Interviewer: What is the target, and where is the site?

Designer: It is small nuclear ribonucleoprotein F from amniotes, a spliceosome component. A 94-residue minibinder is modelled against its N-terminal loop and helix and an exposed strand edge.

Interviewer: The target sequence is: MSLPLNPKPFLNGLTGKPVMVKLKWGMEYKGYLVSVDGYMNMQLANTEDYIDGALSGHLGDVLIRCNNVRYIRGVEEEEEDGEMRE

The starting binder is: SEYTLEEVKQMIREEIKILRKNGYIDEAEYLEDVLKVLDEEPNRDILFDISDTVEILLSGDYLTIFFFEIEPGKSPGEKPPKINYKRLKILKNQ

Structure prediction before any mutation:
Amino acid sequence: MSLPLNPKPFLNGLTGKPVMVKLKWGMEYKGYLVSVDGYMNMQLANTEDYIDGALSGHLGDVLIRCNNVRYIRGVEEEEEDGEMRE
Amino acid sequence: SEYTLEEVKQMIREEIKILRKNGYIDEAEYLEDVLKVLDEEPNRDILFDISDTVEILLSGDYLTIFFFEIEPGKSPGEKPPKINYKRLKILKNQ
């Protein structure tokens, strides 16, 4: 609600929601954010691997070490409803 | 302070030039990702990890730069890192 004084409230607000995480080696993981620790190590569930915007695979449960993260963002609801795609 | 979106983009372009000139190629590439988001989806809520000491949050009408002071030699959990910030409000109707 209020403007954050550090990045932690943003990350906590994404917990339980679908996210897209870009890694330093260039691929993107899309999945549900299960947990984030204070060092930005992340656990994702139902994780899909994307290369150049194209689905490349399904990875399931994934632990992402913080040093591999370029950015993280939330994902739009219409892709997560399961009933409707694009 | 309040800036137009193009003013914010120009500030980032100038920082990218400085980083590349000084050999910080990875950080420059990470800032290029910020420019791409501002170009394509300026309203996206996203947190970028720019370096060991800098993160950028794009959220709402604001770009916030977080600066972390790293205290070498401290045991984990002894003291949280000091975080300073600079916040730019982006005027999206200009």

What are the outcomes based on?

Designer: Structures and outcomes alike are computed predictions, without experimental confirmation. Each mutant is built on and compared with the working design, the best so far.

Interviewer: What do the binder replacements Y30→T and I46→F do?

Designer: Y30, in the second helix, touches target K24 and R70; I46, in the first strand, meets target Y71 and R73. Together they are predicted to improve binding, and both are kept. T30 retains only R70, while F46 keeps both partners. Binder E29 and D33 gain salt bridges to target R70 and K22 respectively, and binder D45 reaches target F10. A smaller residue may let the helix settle closer, but neither replacement can be credited alone.

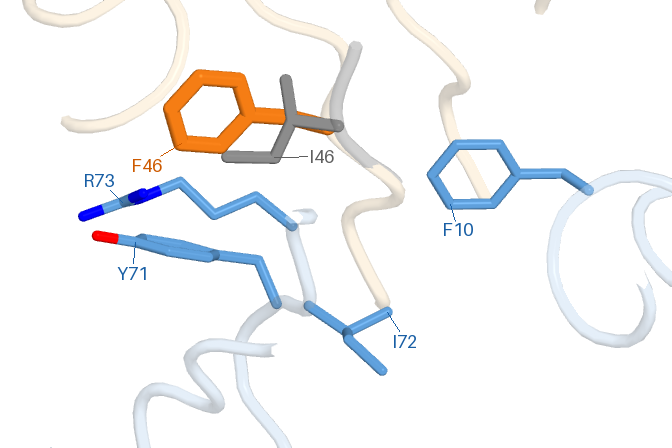
I46→F beside target F10, Y71, I72 and R73, with the old side chain gray, the new orange and target residues blue. Each close-up shows one of several predicted models, with close polar atoms joined by dashes; the text goes by what most predictions agree on, which may be fewer bonds.

Interviewer: And D49→M?

Designer: D49, in the first strand, forms a backbone hydrogen bond with target R70. The modelled interface improves, so M49 stays. It preserves that bond and adds contact with target V69, although binder L47 loses target M40. A nonpolar side chain probably suits this hydrophobic patch better.

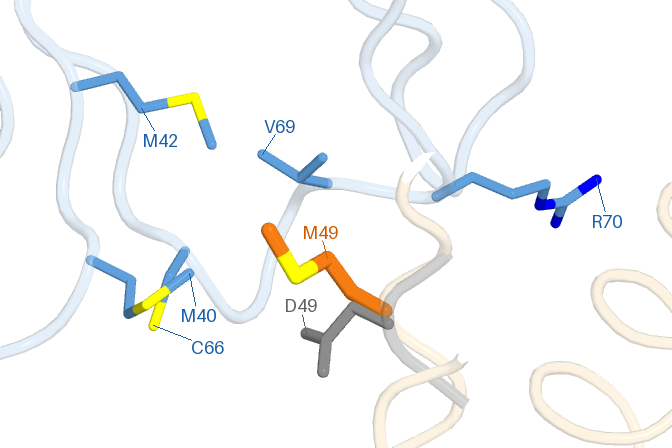
D49→M among target M40, M42, C66, V69 and R70.

Interviewer: What about I83→Q with Y85→F?

Designer: In the fourth strand, I83 touches target N6 and Y85 touches target L5. Predicted binding is essentially unchanged, and neither is adopted. Both contacts persist, suggesting some tolerance here.

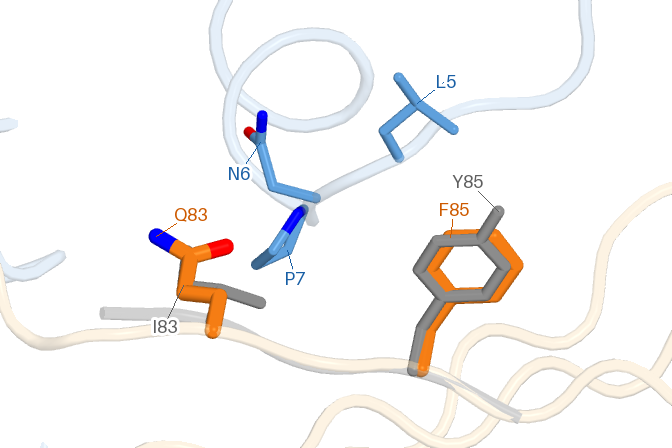
I83→Q and Y85→F near target L5, N6 and P7.

Interviewer: How does D45→N fare?

Designer: Loop residue D45 rests against target F10. The mutant is predicted to weaken binding. N45 still touches F10, and binder M49 adds target M42, so the contacts leave this unexplained.

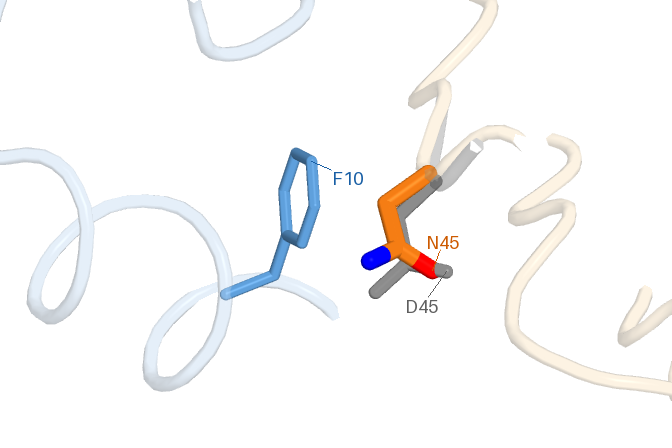
D45→N beside target F10.

Interviewer: And I70→Y?

Designer: Binder I70 lies in a loop without lasting target contact. There is a predicted gain, and Y70 joins the working design. The tyrosine has no consistent partner either, so the effect may be indirect.

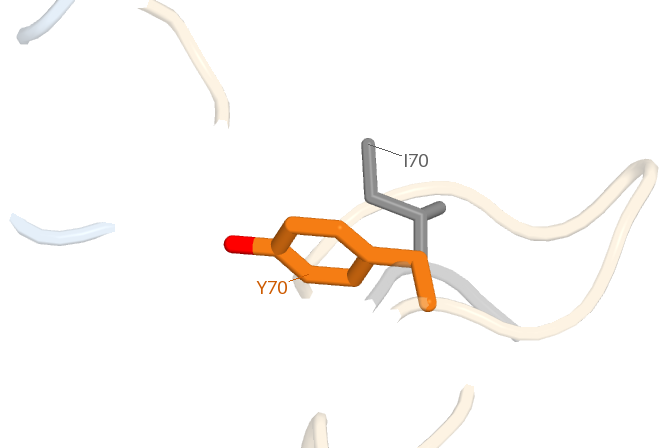
I70→Y, with no target residue close enough to show.

Interviewer: What happens with T30→I and F66→D?

Designer: T30 touches target R70, while F66, in the third strand, covers target P4, L5, N6 and P7. The modelled interface deteriorates sharply, and the binder can no longer be placed reliably. Burying a charge where the ring sat is a plausible cause, though the replacements are not separated.

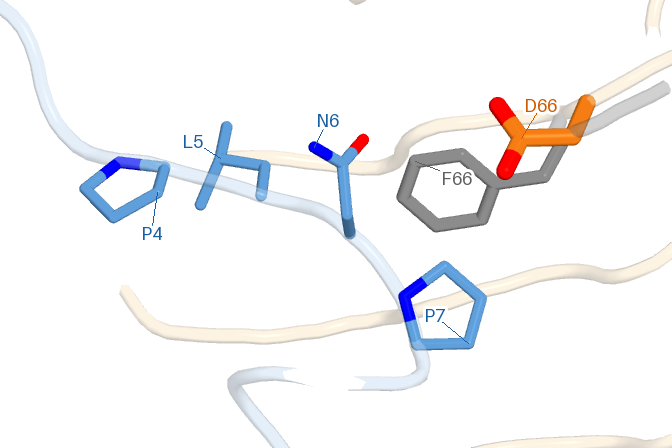
F66→D with target P4, L5, N6 and P7.

Interviewer: And L47→F with I83→G?

Designer: First-strand L47 nestles among target P7, F10, L11 and I72, hydrogen bonding to the I72 backbone; binder I83 touches target N6 and P7. The pair is predicted to impair binding. F47 keeps its partners and adds target M40, but G83 loses contact and binder F66 loses target P4. Glycine may loosen its strand, or phenylalanine may crowd the pocket.

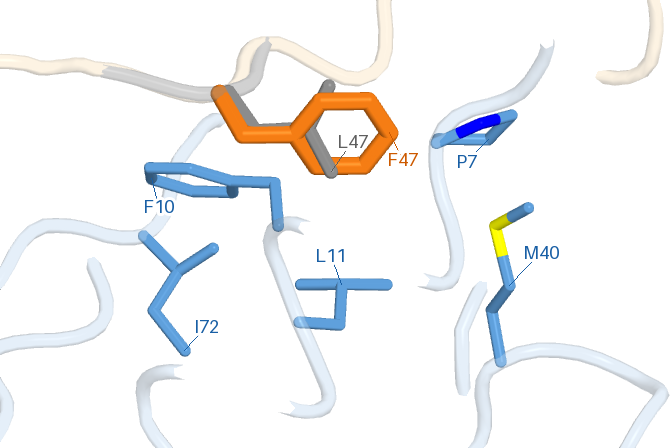
L47→F amid target P7, F10, L11, M40 and I72.

Interviewer: What of I50→V and E55→Q?

Designer: First-strand I50 grazes target K24, and second-strand E55 lies against target M40. This mutant is predicted to strengthen binding, and both replacements carry forward. Their own contacts are unchanged, while binder M49 gains target C66. A neutral amide may suit the nearby methionine better, though valine could also contribute.

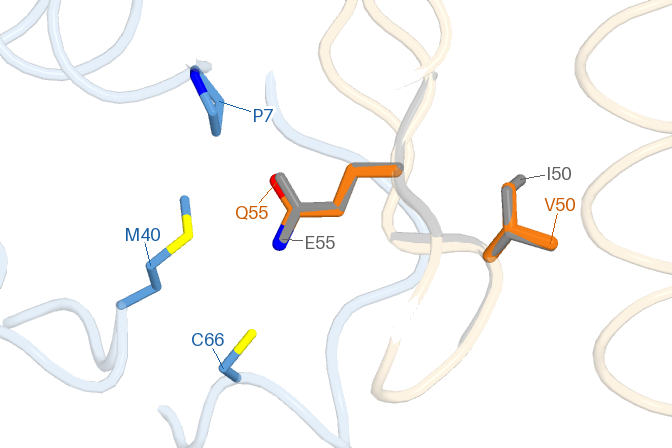
E55→Q and I50→V with target P7, M40 and C66.

Interviewer: What does R44→E do?

Designer: Loop residue R44 touches target R73 despite their like charges, and hydrogen bonds to the backbone of target G74. The result is a predicted loss. E44 forms a salt bridge with R73 but gives up the G74 bond, which may matter more.

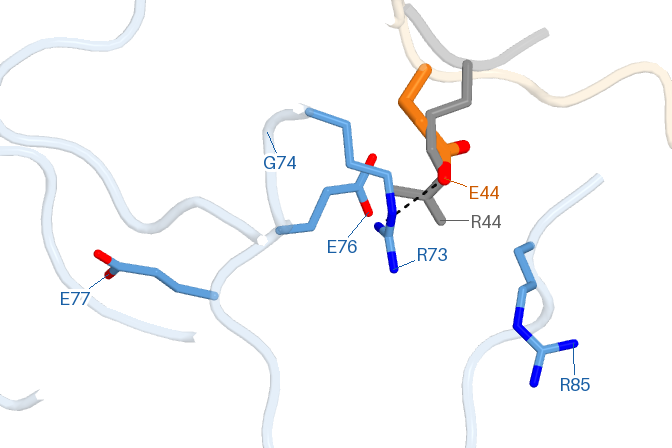
R44→E near target R73, G74 and E76.

Interviewer: And L57→V with R87→Q?

Designer: Second-strand L57 meets target F10. Fourth-strand R87 touches target L3 and P4 and hydrogen bonds to the P4 backbone. The modelled interface deteriorates. V57 only brushes target P7 and F10, Q87 merely touches P4, and other contacts with target L3, L5 and Y39 disappear. Both shorter side chains may lack the reach.

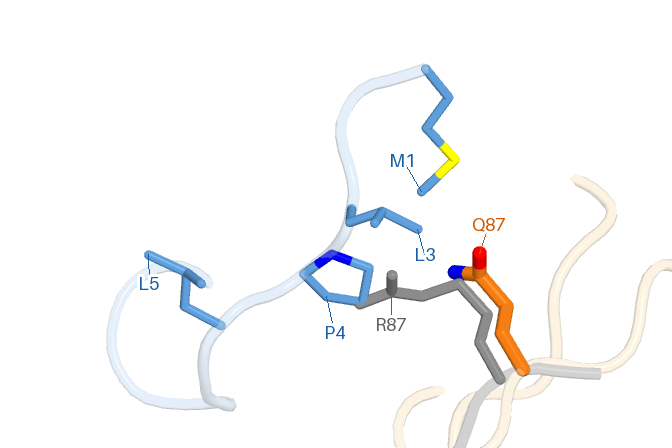
R87→Q beside target M1, L3, P4 and L5.

Interviewer: How about F46→A and F48→Y?

Designer: Both first-strand rings contact target Y71, and F46 also meets target R73. Binding is predicted to weaken. Y48 retains Y71, whereas A46 makes only glancing contacts, so losing the ring at 46 is the likelier cause.

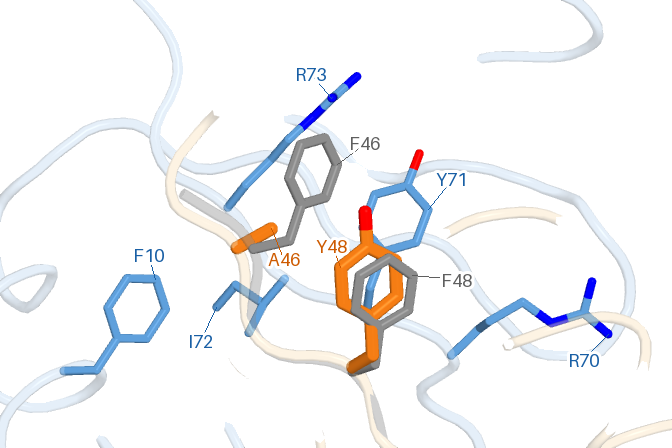
F46→A and F48→Y with target F10, Y71, I72 and R73.

Interviewer: And M49→D?

Designer: M49 touches target C66 and V69 and bonds to the target R70 backbone. Restoring aspartate is predicted to impair binding. D49 keeps the bond but trades those neighbours for target M40, and binder G77 loses its hydrogen bond to target Y39. Again, this patch appears to prefer a hydrophobic partner.

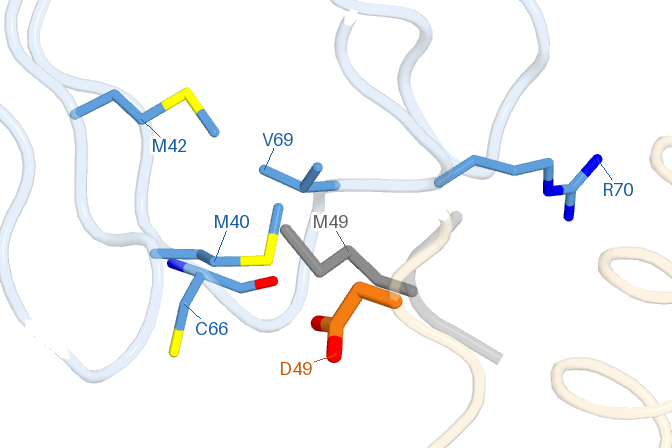
M49→D among target M40, C66, V69 and R70.

Interviewer: What comes of R44→Y with L57→V?

Designer: R44 engages target R73 and G74, and L57 meets target F10. They give a predicted loss. Y44 only skims its partners; V57 touches target P7 and F10, while binder L47 loses P7. The missing G74 bond may contribute, but valine's share is unresolved.

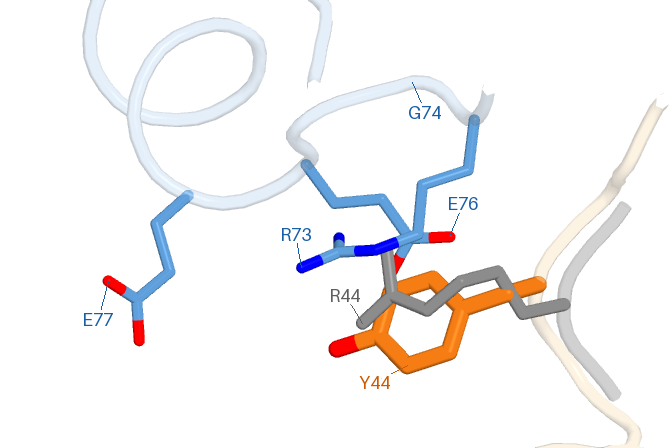
R44→Y near target R73, G74, E76 and E77.

Interviewer: And T30→S?

Designer: T30 leans on target R70. The modelled interface holds about level, and threonine stays. Serine hardly reaches R70, suggesting that this contact contributes little.

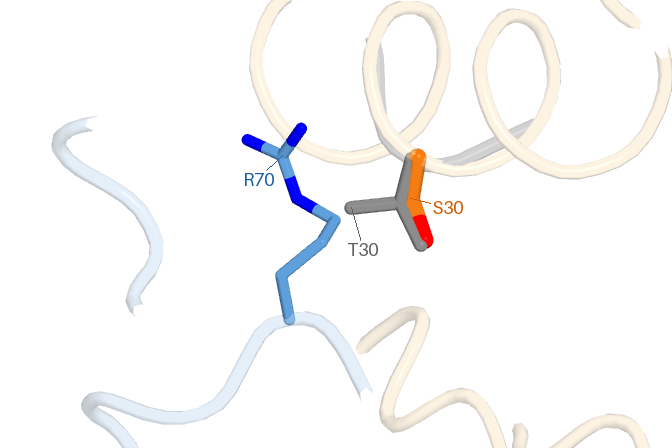
T30→S beside target R70.

Interviewer: What about L47→K with R87→L?

Designer: L47 occupies the pocket of target P7, F10, L11 and I72; R87 holds target L3 and P4. The predicted loss is large. K47 hydrogen bonds to the P7 backbone but loses L11, while L87 gains target L5 but forfeits the P4 hydrogen bond. Contacts with target C66 and N6 also go. A charge in that nonpolar pocket is probably costly, though both replacements may matter.

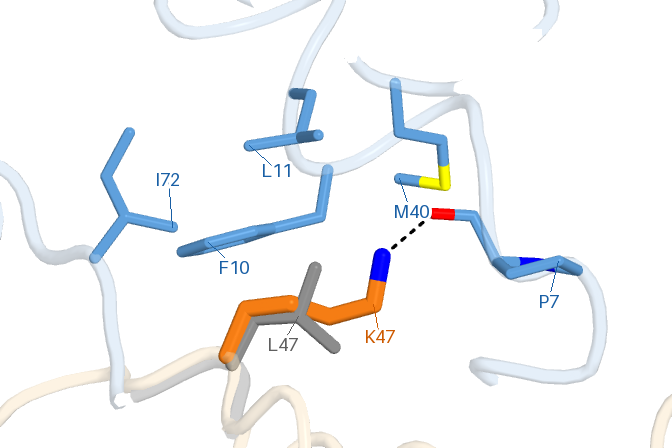
L47→K amid target P7, F10, L11, M40 and I72.

Interviewer: And I83→F?

Designer: I83 sits against target N6. This is predicted to weaken binding greatly. F83 adds target L5, but binder Y62 and R87 lose target L3, and binder M49 loses target C66. The ring may displace the target's N-terminal loop.

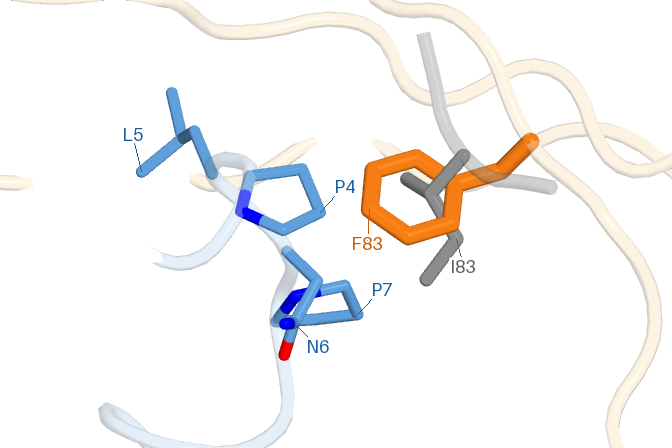
I83→F beside target P4, L5, N6 and P7.

Interviewer: What if R44→E and M49→D are combined?

Designer: R44 contacts target R73 and G74; M49 contacts target C66, V69 and R70. The modelled interface deteriorates severely. E44 pairs with R73, but the G74 bond and methionine's packing vanish, as does binder D33's salt bridge to target K22. Two individually unfavorable replacements seem to compound.

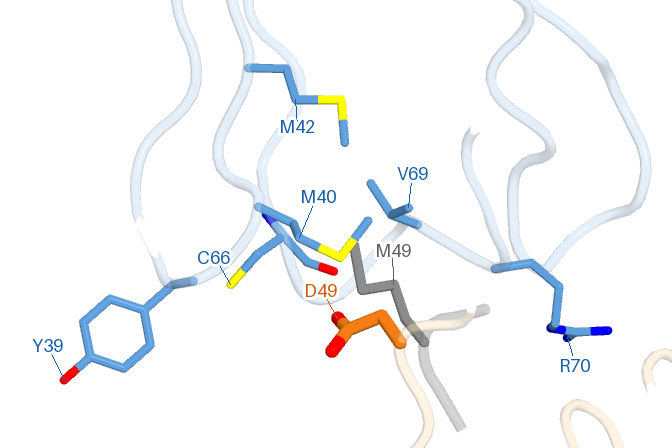
M49→D with target Y39, M40, C66, V69 and R70.

Interviewer: And R44→E with E78→D?

Designer: R44 again meets target R73 and G74, while binder loop residue E78 has no stable target partner. The pair is predicted to impair binding. E44 exchanges the G74 bond for the R73 salt bridge and D78 remains unengaged, so R44→E could account for the result.

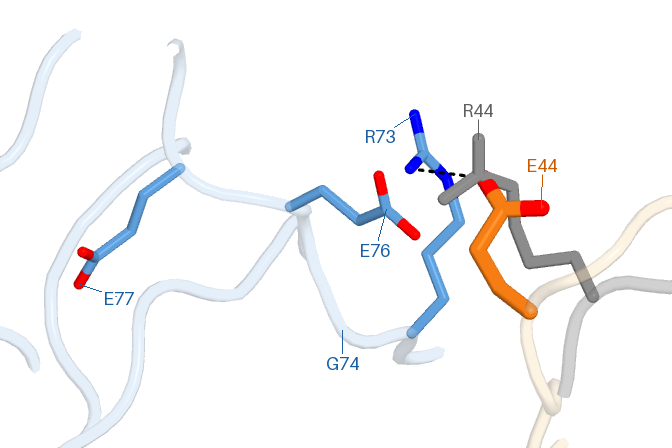
R44→E near target R73, G74, E76 and E77.

Interviewer: How does I83→Y fare?

Designer: I83 touches target N6. Tyrosine brings a large predicted loss. It keeps N6, but binder Y85 loses target L5. As with phenylalanine, an aromatic ring seems too bulky here, whereas slimmer glutamine is tolerated alongside Y85→F.

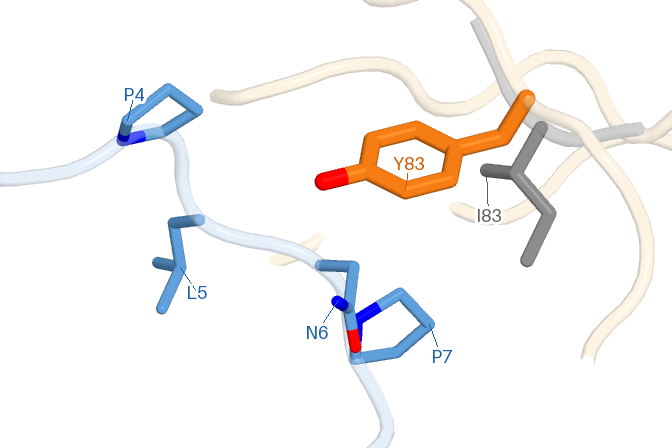
I83→Y beside target P4, L5, N6 and P7.

Interviewer: Which design ranks highest overall?

Designer: The one carrying Y30→T, I46→F, D49→M, I50→V, E55→Q and I70→Y. It is predicted to bind far better than the start, with a confidently modelled interface. Its sequence is: SEYTLEEVKQMIREEIKILRKNGYIDEAETLEDVLKVLDEEPNRDFLFMVSDTVQILLSGDYLTIFFFEYEPGKSPGEKPPKINYKRLKILKNQ

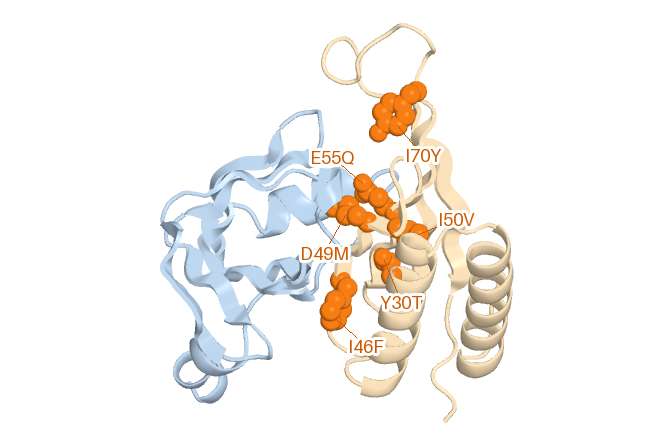
The whole complex, with the target pale blue, the binder pale orange and side chains that differ from the start as orange spheres.

Interviewer: What does this target want from a binder?

Designer: The predictions favor a strand that pairs with the backbone of target I72 and R70 through binder positions 47 and 49 and presents hydrophobic side chains. That means leucine at 47 for the pocket around target F10, methionine at 49 for target C66 and V69, and aromatic rings at 46 and 48 against target Y71.

Along the target's N-terminal segment, they favor binder F66, L57, a medium-sized residue at 83 and hydrogen-bonding R87. Elsewhere they favor binder R44, D45, Y70, neutral Q55 and a small residue at 30, with nearby acids facing target K22 and R70. Several of these preferences rest only on paired replacements.

They disfavor charges at binder positions 47, 49 and 66, aromatic bulk at 83, and trading R44's hydrogen bond to the target backbone for an attractive-looking salt bridge.